The starting design is a nanobody of 116 residues, aimed at a bifunctional (p)ppGpp synthetase/hydrolase from a Candidatus Brocadiia bacterium, an enzyme family that makes and breaks down a bacterial stress signal. Residues are numbered straight along each chain, not by an antibody scheme.

Target sequence: MTKFFFFSNLKNMNIEALVDLLHHGQMRKTGEPYTSHLYAVRNILIEEGINDKAILESALLHDTLEDSDITREYLSLWFGNQVAGIVEAVTKSPSWNTSYCRMKSNLSEMQLAWIKYPEAILVKMADRLHNLRTIQGLPPHKWPLYLEETKTHLLPLFSQIMNNRLVRCLSFLAVMESLLSKLQQEIKKIEKSF

Starting nanobody sequence: QVQLQESGGGLVQAGGSLRLSCAASGNINSSFAMGWYRQAPGKEREFVAGIRGDETRYADSVKGRFTISRDNAKNTVYLQMNSLKPEDTAVYYCAAGDLVKLGLYWGQGTQVTVSS

In silico complex, binder last:
């Protein structure tokens, strides 16, 4: 249903307009448009000093392969191979809305994809940071599991990949370290509210 | 509907050049993104080059050797392939994307073979 929009004059459509079309009518549990999350993820990266167009576009597009019929080929045609690769790598991360057993089954796919597209780590870190900052969108009884998934599975995976020799040479390693620290701080903040 | 017809494939020696053409017909306009993909035997189809408005994009493996261009009057996209290598051997597919369908239209493909 959401695949057909009558916009015959979209000649100069920018990425924000496309993202708004793709997520039209999707809402966060807190009541704002889902796209507010996508913009917040991009803004976190901008605030950390990321200026790379492909990384920032990937932040806006990071849910398109999971949440729509958009293909990797469509992304590469419209945004280039780097954006398509980053979004695919982020999409291969497990959805940690259930038990840790499902998360463990997807971790090796994530590692392979993130070594090939390490920019996906930045996007995933910013995505997780925004979700922690807006944890009120989950019922409070789910907070301990969400925090445990983050602490026990996601953050160690980030640390492991950040120690990879190729990743340690990246110009944005310092941003990864900053985001990791902010993730740890946000977890402590939420745990104090228990 | 949009129909895409590729031409210009063939056999060429390594170091040589070929120019592929993709003529588009049907309900297509300059707001469509158009591009080229290729598929070598036993491999997945991969992005080669794309053009959207004035913006061009290339796979790393072809940057500096391939040039994509568009003639809006003819609704035709070209791929100029220079300094060809045997690893460029593949079936080359033209693709066009629109925002209404949010998907791709595909041509039938044209074979490019680069001999050493």
């Amino acid at each position: 249903m959401t695949k057909f929009f009558f916009f015959s004059n979209l000649k100069n459509m920018n990425i924000e307009a496309l993202v708004d079309l793709l997520h039209h009518g999707q809402m966060r549990k807190t009541g704002e448009p889902y796209t507010s999350h996508l913009y917040a993820v991009r803004n976190i990266l901008i605030e950390e000093g990321i200026n790379d167009k492909a990384i920032l576009e990937s932040a806006l597009l990071h849910d398109t392969l999971e949440d729509s019929d958009i293909t990797r080929e469509y992304l590469s045609l419209w945004f280039g191979n780097q954006v398509a690769g980053i979004v695919e790598a982020v999409t291969k991360s497990p959805s940690w809305n259930t038990s840790y057993c499902r998360m463990k089954s997807n971790l090796s796919e994530m590692q392979l994809a993130w070594i090939k597209y390490p920019e996906a780590i930045l996007v995933k870190m910013a995505d997780r940071l925004h979700n922690l900052r807006t944890i009120q969108g989950l019922p409070p009884h789910k907070w301990p599991l969400y925090l445990e998934e983050t602490k026990t599975h996601l953050l160690p995976l980030f640390s492991q990949i950040m120690n990879n020799r190729l990743v340690r040479c990246l110009s944005f390693l310092a941003v990864m370290e900053s985001l990791l620290s902010k993730l740890q701080q946000e977890i402590k903040k939420i745990e104090k509210s228990f | 509907q949009v129909q895409l017809q590729e031409s210009g494939g063939g056999l060429v020696q390594a170091g040589g050049s070929l120019r592929l053409s993709c003529a588009a017909s049907g309900n297509i306009n300059s707001s469509f993104a158009m591009g080229w993909y290729r598929q070598a035997p036993g491999k997945e189809r991969e992005f080669v080059a794309g053009i959207r408005g004035d913006e061009t994009r290339y796979a790393d493996s072809v940057k500096g050797r391939f040039t994509i261009s568009r003639d809006n009057a003819k609704n035709t996209v070209y791929l100029q392939m220079n300094s060809l290598k045997p690893e460029d051997t593949a079936v080359y597919y033209c693709a066009a994307g629109d925002l209404v369908k949010l998907g791709l239209y595909w041509g039938q493909g044209t074979q490019v073979t680069v001999s050493s």

Every pose and every verdict on binding here comes from computed structure prediction; nothing has been measured.

The nanobody sits over a target helix that includes Glu73, Ser76, Leu77 and Trp78, and reaches neighbouring helices and loops. From CDR1, Ala33 packs against Leu77 and Trp78. From CDR2, Arg52 hydrogen-bonds to the backbone of Trp78, Glu55 forms a salt bridge with Lys53, and Arg57 lies against Phe79 and Gly80 with the like-charged Lys53 close by. CDR3 brings three leucines: Leu99 against Met13, Leu18 and Trp78; Leu102 against Leu22 and Ile70; Leu104 against Glu73 and Tyr74. The framework helps too, with Tyr37 and Trp106 at Glu73 and Phe47 at Ser76 and Asn81. In each trial below, one or more swaps are made in the parent sequence, meaning the best design so far.

Trial 1. What does L99D, a swap in CDR3, do to the starting design?

Result: L99D brings a predicted loss, so the parent sequence stays as it is. Leu99 packs on the target's Met13, Leu18 and Trp78; Asp99 only grazes Phe7 and Leu10. A likely reason is that a charged acid gains little from such greasy surroundings.

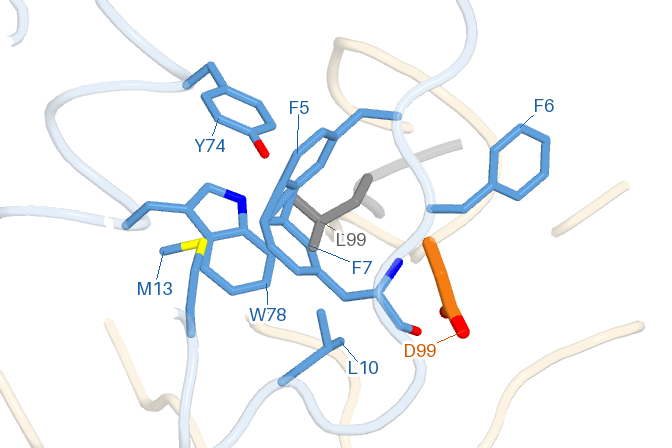
Close-up of L99D, old side chain gray, new one orange, target residues blue, including Met13 and Trp78. These views use one predicted model apiece and draw its polar contacts as dashes; the text goes by what most predictions agree on, which may be fewer bonds.

Trial 2. What does L104N, near the end of CDR3, do?

Result: L104N is a far poorer predicted binder, and the parent sequence is kept. Leu104 packs on the target's Glu73 and Tyr74, but with Asn104 the model no longer settles on a trustworthy placement. Asparagine is polar and a poor stand-in for a greasy side chain, which probably matters here.

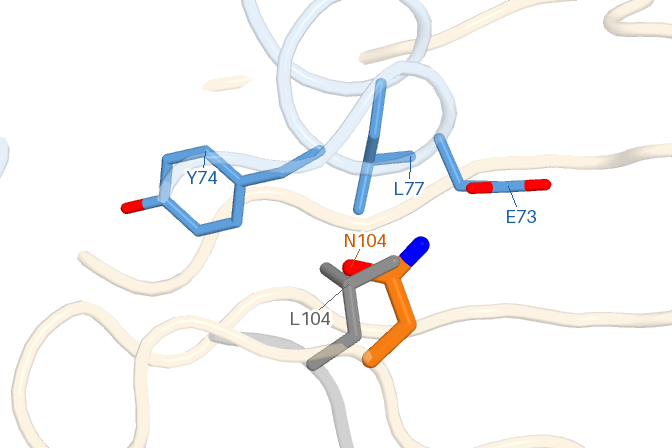
Close-up of L104N with the target's Glu73, Tyr74 and Leu77.

Trial 3. What do S31I in CDR1 and R57N in CDR2 do together?

Result: S31I and R57N together give a predicted gain, and both carry forward into the parent sequence. Arg57 gives up its hydrogen bond to the backbone of Phe79, while Asn57 still packs on Gly80. Residue 31 trades a light touch on Trp78 for light touches on Phe4 and Phe5. The whole pose shifts: the binder's Phe32 now packs on Tyr74 and Trp78, Ala33 leaves Trp78, and Leu102 moves from Leu22 to Leu21. Removing a positive charge from beside the target's Lys53 may help, though the trial cannot separate the two swaps.

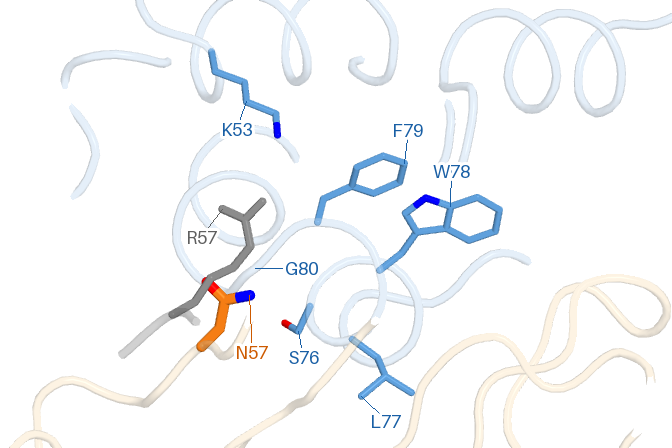
Close-up of R57N with the target's Lys53, Trp78, Phe79 and Gly80.

Trial 4. What does F32G, in CDR1, do to this new parent?

Result: F32G brings another predicted gain and is carried forward. Phe32 packs on the target's Tyr74 and Trp78; Gly32 only brushes Leu10 and Trp78. Its neighbours take up the slack: Ala33 packs on Trp78 again, and Tyr37 packs on Leu77 and hydrogen-bonds to its backbone. The small glycine probably leaves room for these closer contacts, which would outweigh the lost aromatic ones.

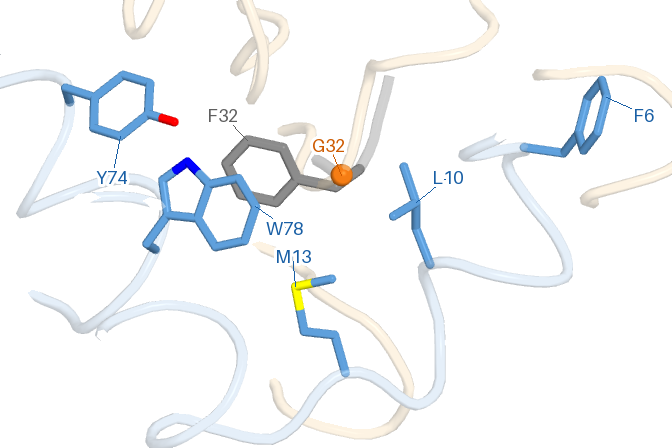
Close-up of F32G with the target's Leu10, Tyr74 and Trp78.

Trial 5. What do S30D in CDR1 and R52A in CDR2 do together?

Result: S30D and R52A leave the prediction about where it was, so the parent sequence stands. Arg52 has a salt bridge with the target's Glu57 and a hydrogen bond to the backbone of Trp78; Ala52 keeps only packing on Trp78. Ser30's faint touches on Phe5 and Leu10 vanish with Asp30. The contacts do not explain why losing so much costs so little.

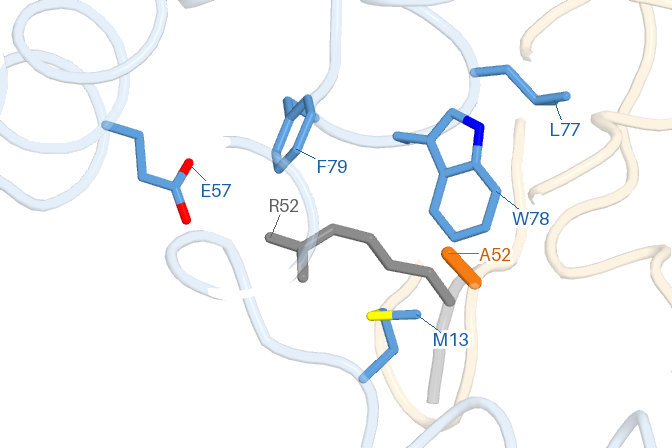
Close-up of R52A with the target's Glu57, Trp78 and Phe79.

Trial 6. What do G32Y and G35E in CDR1 do alongside L104F in CDR3?

Result: G32Y, G35E and L104F together bring a large predicted loss, and the parent sequence is unchanged. Before the swaps, Gly32 and Gly35 lie lightly against the target helix, at Trp78 and Leu77, while Leu104 packs on Glu73 and Tyr74. Afterwards no placement can be trusted. All three new side chains are bigger, so crowding is a fair guess, but the blame cannot be divided.

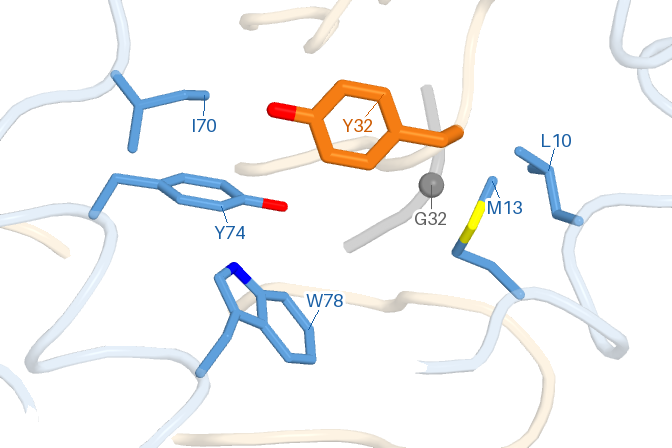
Close-up of G32Y with the target's Leu10, Tyr74 and Trp78.

Trial 7. What do D54P in CDR2 and L102Y in CDR3 do together?

Result: D54P and L102Y make no clear difference, and the parent sequence is retained. Tyr102 packs on the target's Leu22 and Ile70 just as Leu102 does, and residue 54 merely trades a faint touch on Lys11 for one on Asn12. Met34 and Arg70 of the binder lose their packing on Phe7. Tyrosine's large ring can probably cover the same greasy patch as leucine.

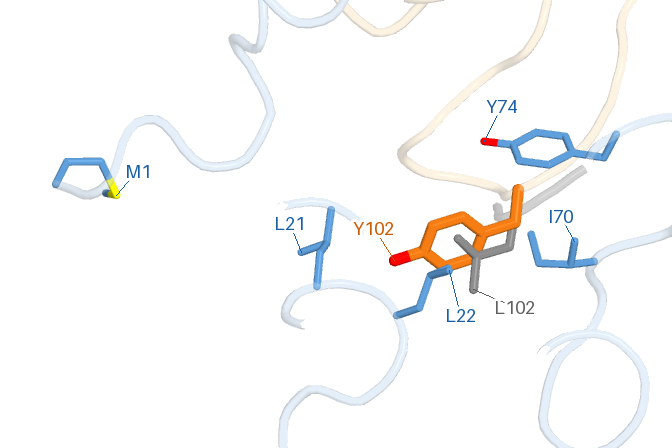
Close-up of L102Y with the target's Leu21, Leu22 and Ile70.

Trial 8. What do N29A and G35V in CDR1 do with L104F in CDR3?

Result: N29A, G35V and L104F together make a far poorer predicted binder, so none is kept. Asn29 has only faint contacts with the target's Phe5, Phe6 and Leu10, and Gly35 with Leu77; Leu104 is the one that packs firmly, on Glu73 and Tyr74. The altered design has no dependable pose. Added bulk at 35 and 104 is a possible cause, not an isolated one.

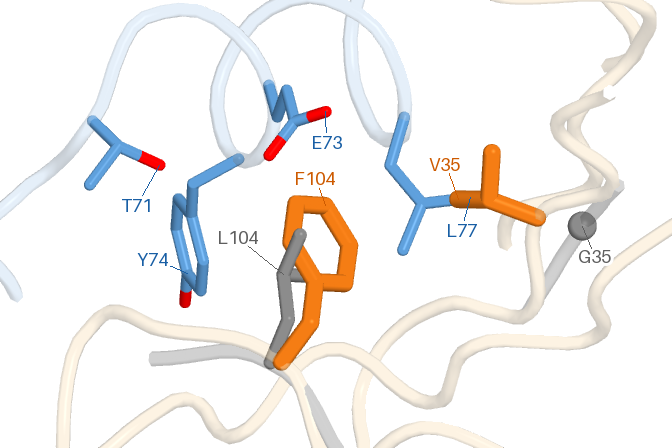
Close-up of L104F and G35V, laid onto the parent's pose, with the target's Glu73, Tyr74 and Leu77.

Trial 9. What do G35D in CDR1, G53K in CDR2 and L104F in CDR3 do together?

Result: G35D, G53K and L104F together give a large predicted loss, and the parent sequence holds. Gly35 lightly meets the target's Leu77, Gly53 lightly meets Leu10 and Lys11, and Leu104 packs on Glu73 and Tyr74. None of this survives in a reliable pose. Lys53 of the binder would bring positive charge towards the target's Lys11, one possible problem among three swaps.

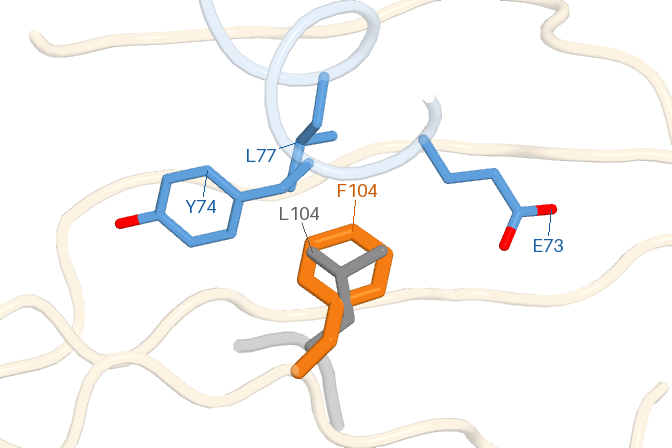
Close-up of L104F, laid onto the parent's pose, with the target's Glu73, Tyr74 and Leu77.

Trial 10. What do A33F in CDR1, N57W in CDR2 and L102V in CDR3 do together?

Result: A33F, N57W and L102V together are predicted to bind far worse, and the parent sequence remains. Ala33 packs on the target's Leu77 and Trp78, Asn57 on Phe79 and Gly80, and Leu102 on Leu22 and Ile70. With all three changed, the model finds no convincing placement. Phenylalanine and tryptophan are much larger than the residues they replace, so crowding is plausible, but no single swap can be singled out.

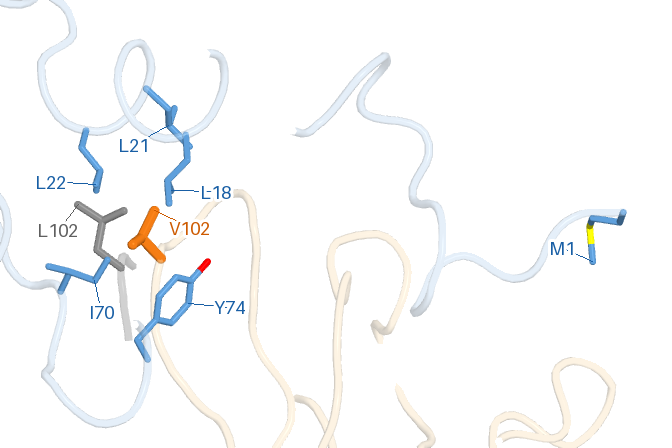
Close-up of L102V with the target's Leu21, Leu22 and Ile70.

Trial 11. What do I28L in CDR1 and G53Q in CDR2 do together?

Result: I28L and G53Q produce no clear change, so the parent sequence stays. Residue 28 has no lasting target contact in either form. Gln53 does add something: its side chain hydrogen-bonds to the backbone of the target's Lys11 and Met13 and packs on Lys11, where Gly53 barely reaches. Why these extra contacts bring no predicted gain is not evident from the pose.

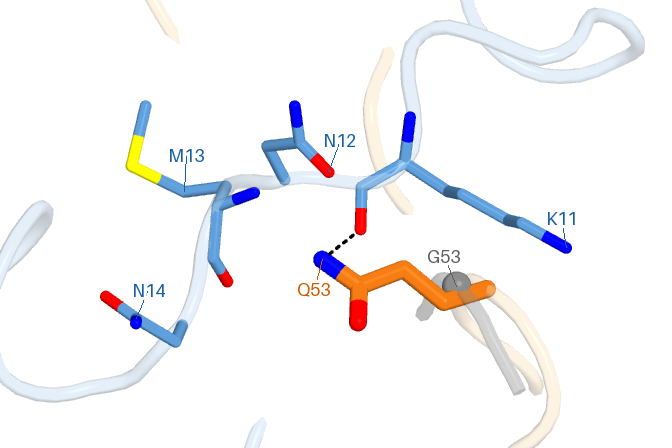
Close-up of G53Q with the target's Lys11, Asn12 and Met13.

Trial 12. What do N29D in CDR1 and G103R in CDR3 do together?

Result: N29D and G103R leave the prediction level, and neither is adopted. Asp29 keeps a faint touch on the target's Phe6 but loses those on Phe5 and Leu10. Arg103 grazes Tyr74 much as Gly103 does. Both positions have only light contact to begin with, which probably explains the small effect.

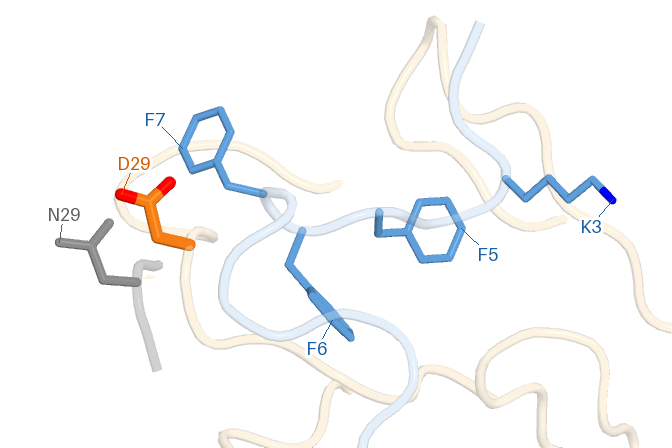
Close-up of N29D with the target's Phe5, Phe6 and Phe7.

Trial 13. What do I28V and G35I, both in CDR1, do together?

Result: I28V and G35I together bring a large predicted loss, and the parent sequence is kept. Ile28 has no steady target contact and Gly35 only a slight one with Leu77, yet the pose becomes unreliable. Valine closely resembles isoleucine, so the bulkier residue at 35 is the likelier culprit, though the pair is never split.

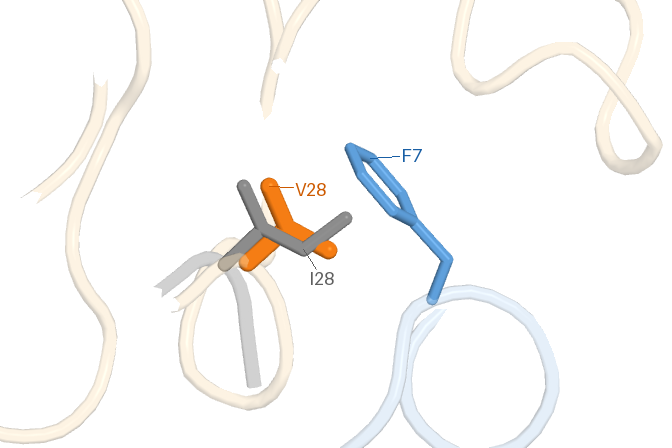
Close-up of I28V, laid onto the parent's pose, with the target's Phe7.

Trial 14. What do R52H in CDR2 and G97D in CDR3 do together?

Result: R52H and G97D together make a far poorer predicted binder, and the parent sequence is unchanged. His52 keeps the hydrogen bond to the backbone of Trp78 but loses the salt bridge with the target's Glu57. Asp97 gains hydrogen bonds to Tyr74 and Trp78. Elsewhere, Arg45 loses its salt bridge with Glu73, and Tyr37 its packing on Leu77. R52A gives up the Glu57 bridge in trial 5 without clear cost, so the lost Arg45 bridge may matter more.

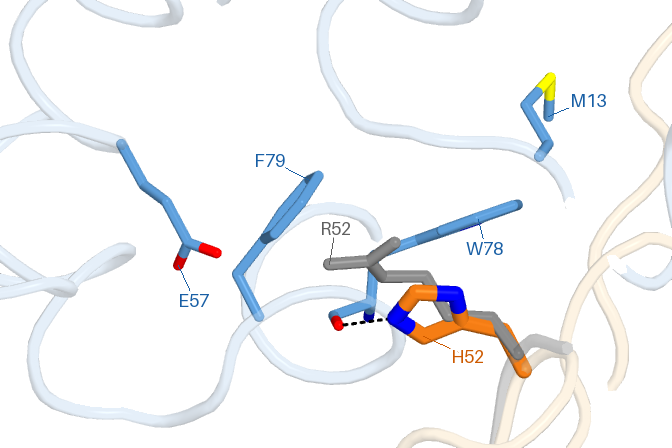
Close-up of R52H with the target's Glu57, Trp78 and Phe79.

Trial 15. What do L99A, L102K and G103K, all in CDR3, do together?

Result: L99A, L102K and G103K together give a predicted gain, and all three join the parent sequence. Ala99 keeps packing on the target's Trp78 but leaves Leu10 and Met13. Lys102 still packs on Leu22 and Ile70, and its side chain adds a hydrogen bond to the backbone of Leu22. Lys103 touches Tyr74 as lightly as Gly103 does. Lysine's long chain can pair greasy packing with a polar contact, a plausible source of the gain, but the swaps are not tested apart.

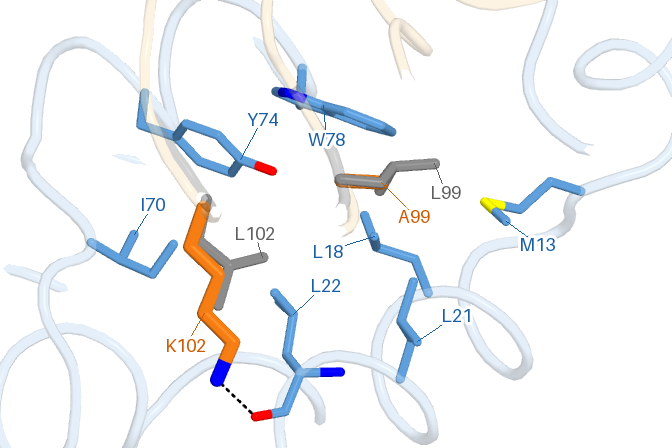
Close-up of L99A and L102K with the target's Leu22, Ile70 and Trp78.

Trial 16. What does I28L in CDR1 do on its own in the new parent?

Result: I28L makes no clear difference, so isoleucine stays. Leu28 now packs on the target's Phe7, where Ile28 has no steady contact, and the binder's Met34, Arg70 and Asn75 also gain packing on Phe6 or Phe7. The two side chains are alike in size and greasiness, which fits the flat outcome.

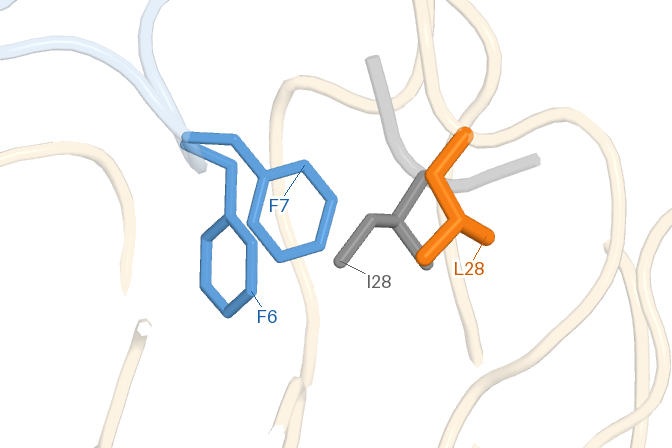
Close-up of I28L with the target's Phe6 and Phe7.

Trial 17. What does S30N, in CDR1, do?

Result: S30N scarcely moves the prediction, and the parent sequence stands. Ser30 has no steady contact; Asn30 gains only a faint one with the target's Phe7. One polar residue replaces another at a spot with little contact, so a small effect is unsurprising.

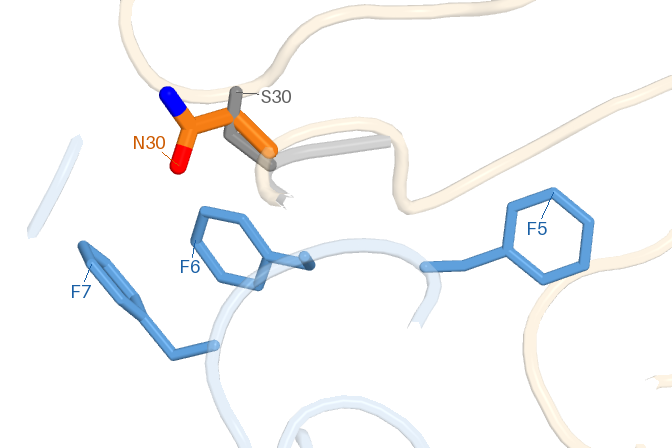
Close-up of S30N with the target's Phe5, Phe6 and Phe7.

Trial 18. What does N29H, in CDR1, do?

Result: N29H is predicted to bind about as well as the parent sequence, which is retained. Asn29 brushes the target's Phe4, Phe5 and Phe6; His29 brushes Thr2, Lys3, Phe4 and Phe5, and the binder's Asn75 now packs on Phe7. Exchanging one set of faint contacts for another probably changes little.

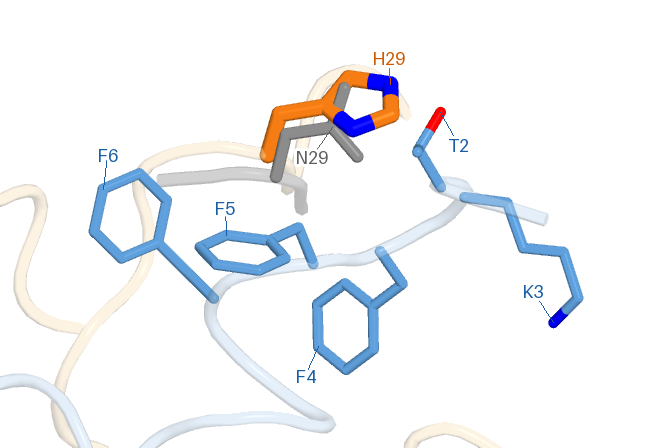
Close-up of N29H with the target's Thr2, Lys3, Phe4 and Phe5.

The overall best is therefore the parent sequence set in trial 15, which carries S31I, F32G, R57N, L99A, L102K and G103K. It is a far better predicted binder than the starting design, and its pose is predicted with confidence.

Final nanobody sequence: QVQLQESGGGLVQAGGSLRLSCAASGNINSIGAMGWYRQAPGKEREFVAGIRGDETNYADSVKGRFTISRDNAKNTVYLQMNSLKPEDTAVYYCAAGDAVKKKLYWGQGTQVTVSS

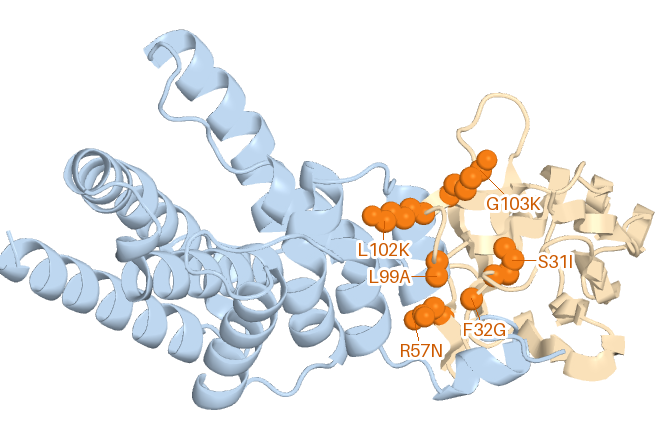
The whole final complex, target pale blue and nanobody pale orange, with the side chains that differ from the start as orange spheres.

What does this target want from a binder? The predictions favor a close fit along the helix holding Glu73, Tyr74, Leu77 and Trp78.

At 104, they favor leucine against Glu73 and Tyr74. Asparagine alone brings a large loss; phenylalanine fails three times, but always beside a change at Gly35. Glycine at 35 looks worth keeping, since Glu, Val, Asp and Ile all appear in failing designs, though never alone.

At 32, small is favored: glycine beats phenylalanine in a clean, single-swap test. Ala33 sits snugly on Leu77 and Trp78, and its one larger replacement, Phe, appears in a failing trio. At 99, a small greasy residue such as alanine can serve against Trp78, while aspartate is best avoided.

At 102, the side chain should reach Leu22 and Ile70. Lysine does so within a winning trio, and tyrosine holds level; valine appears only in a failing trio. At 57, neutral asparagine is favored over an arginine facing Lys53, with the doubt that S31I came along, and tryptophan there belongs to a failing trio.

Charge pairs also mark the final pose: Glu55 with Lys53, Arg52 with Glu57, and Arg45 with Glu73. Only Arg52 was changed directly, and alanine there cost nothing clear, so that bridge seems dispensable. Tyr37, Phe47 and Trp106 add framework contacts that were never tested by a swap.

Positions 28, 29, 30 and 103 mostly tolerate change, and so does 53 with glutamine. They are poor places to expect large gains. Above all, the predictions warn against adding bulk or charge where the binder already lies tight against the helix.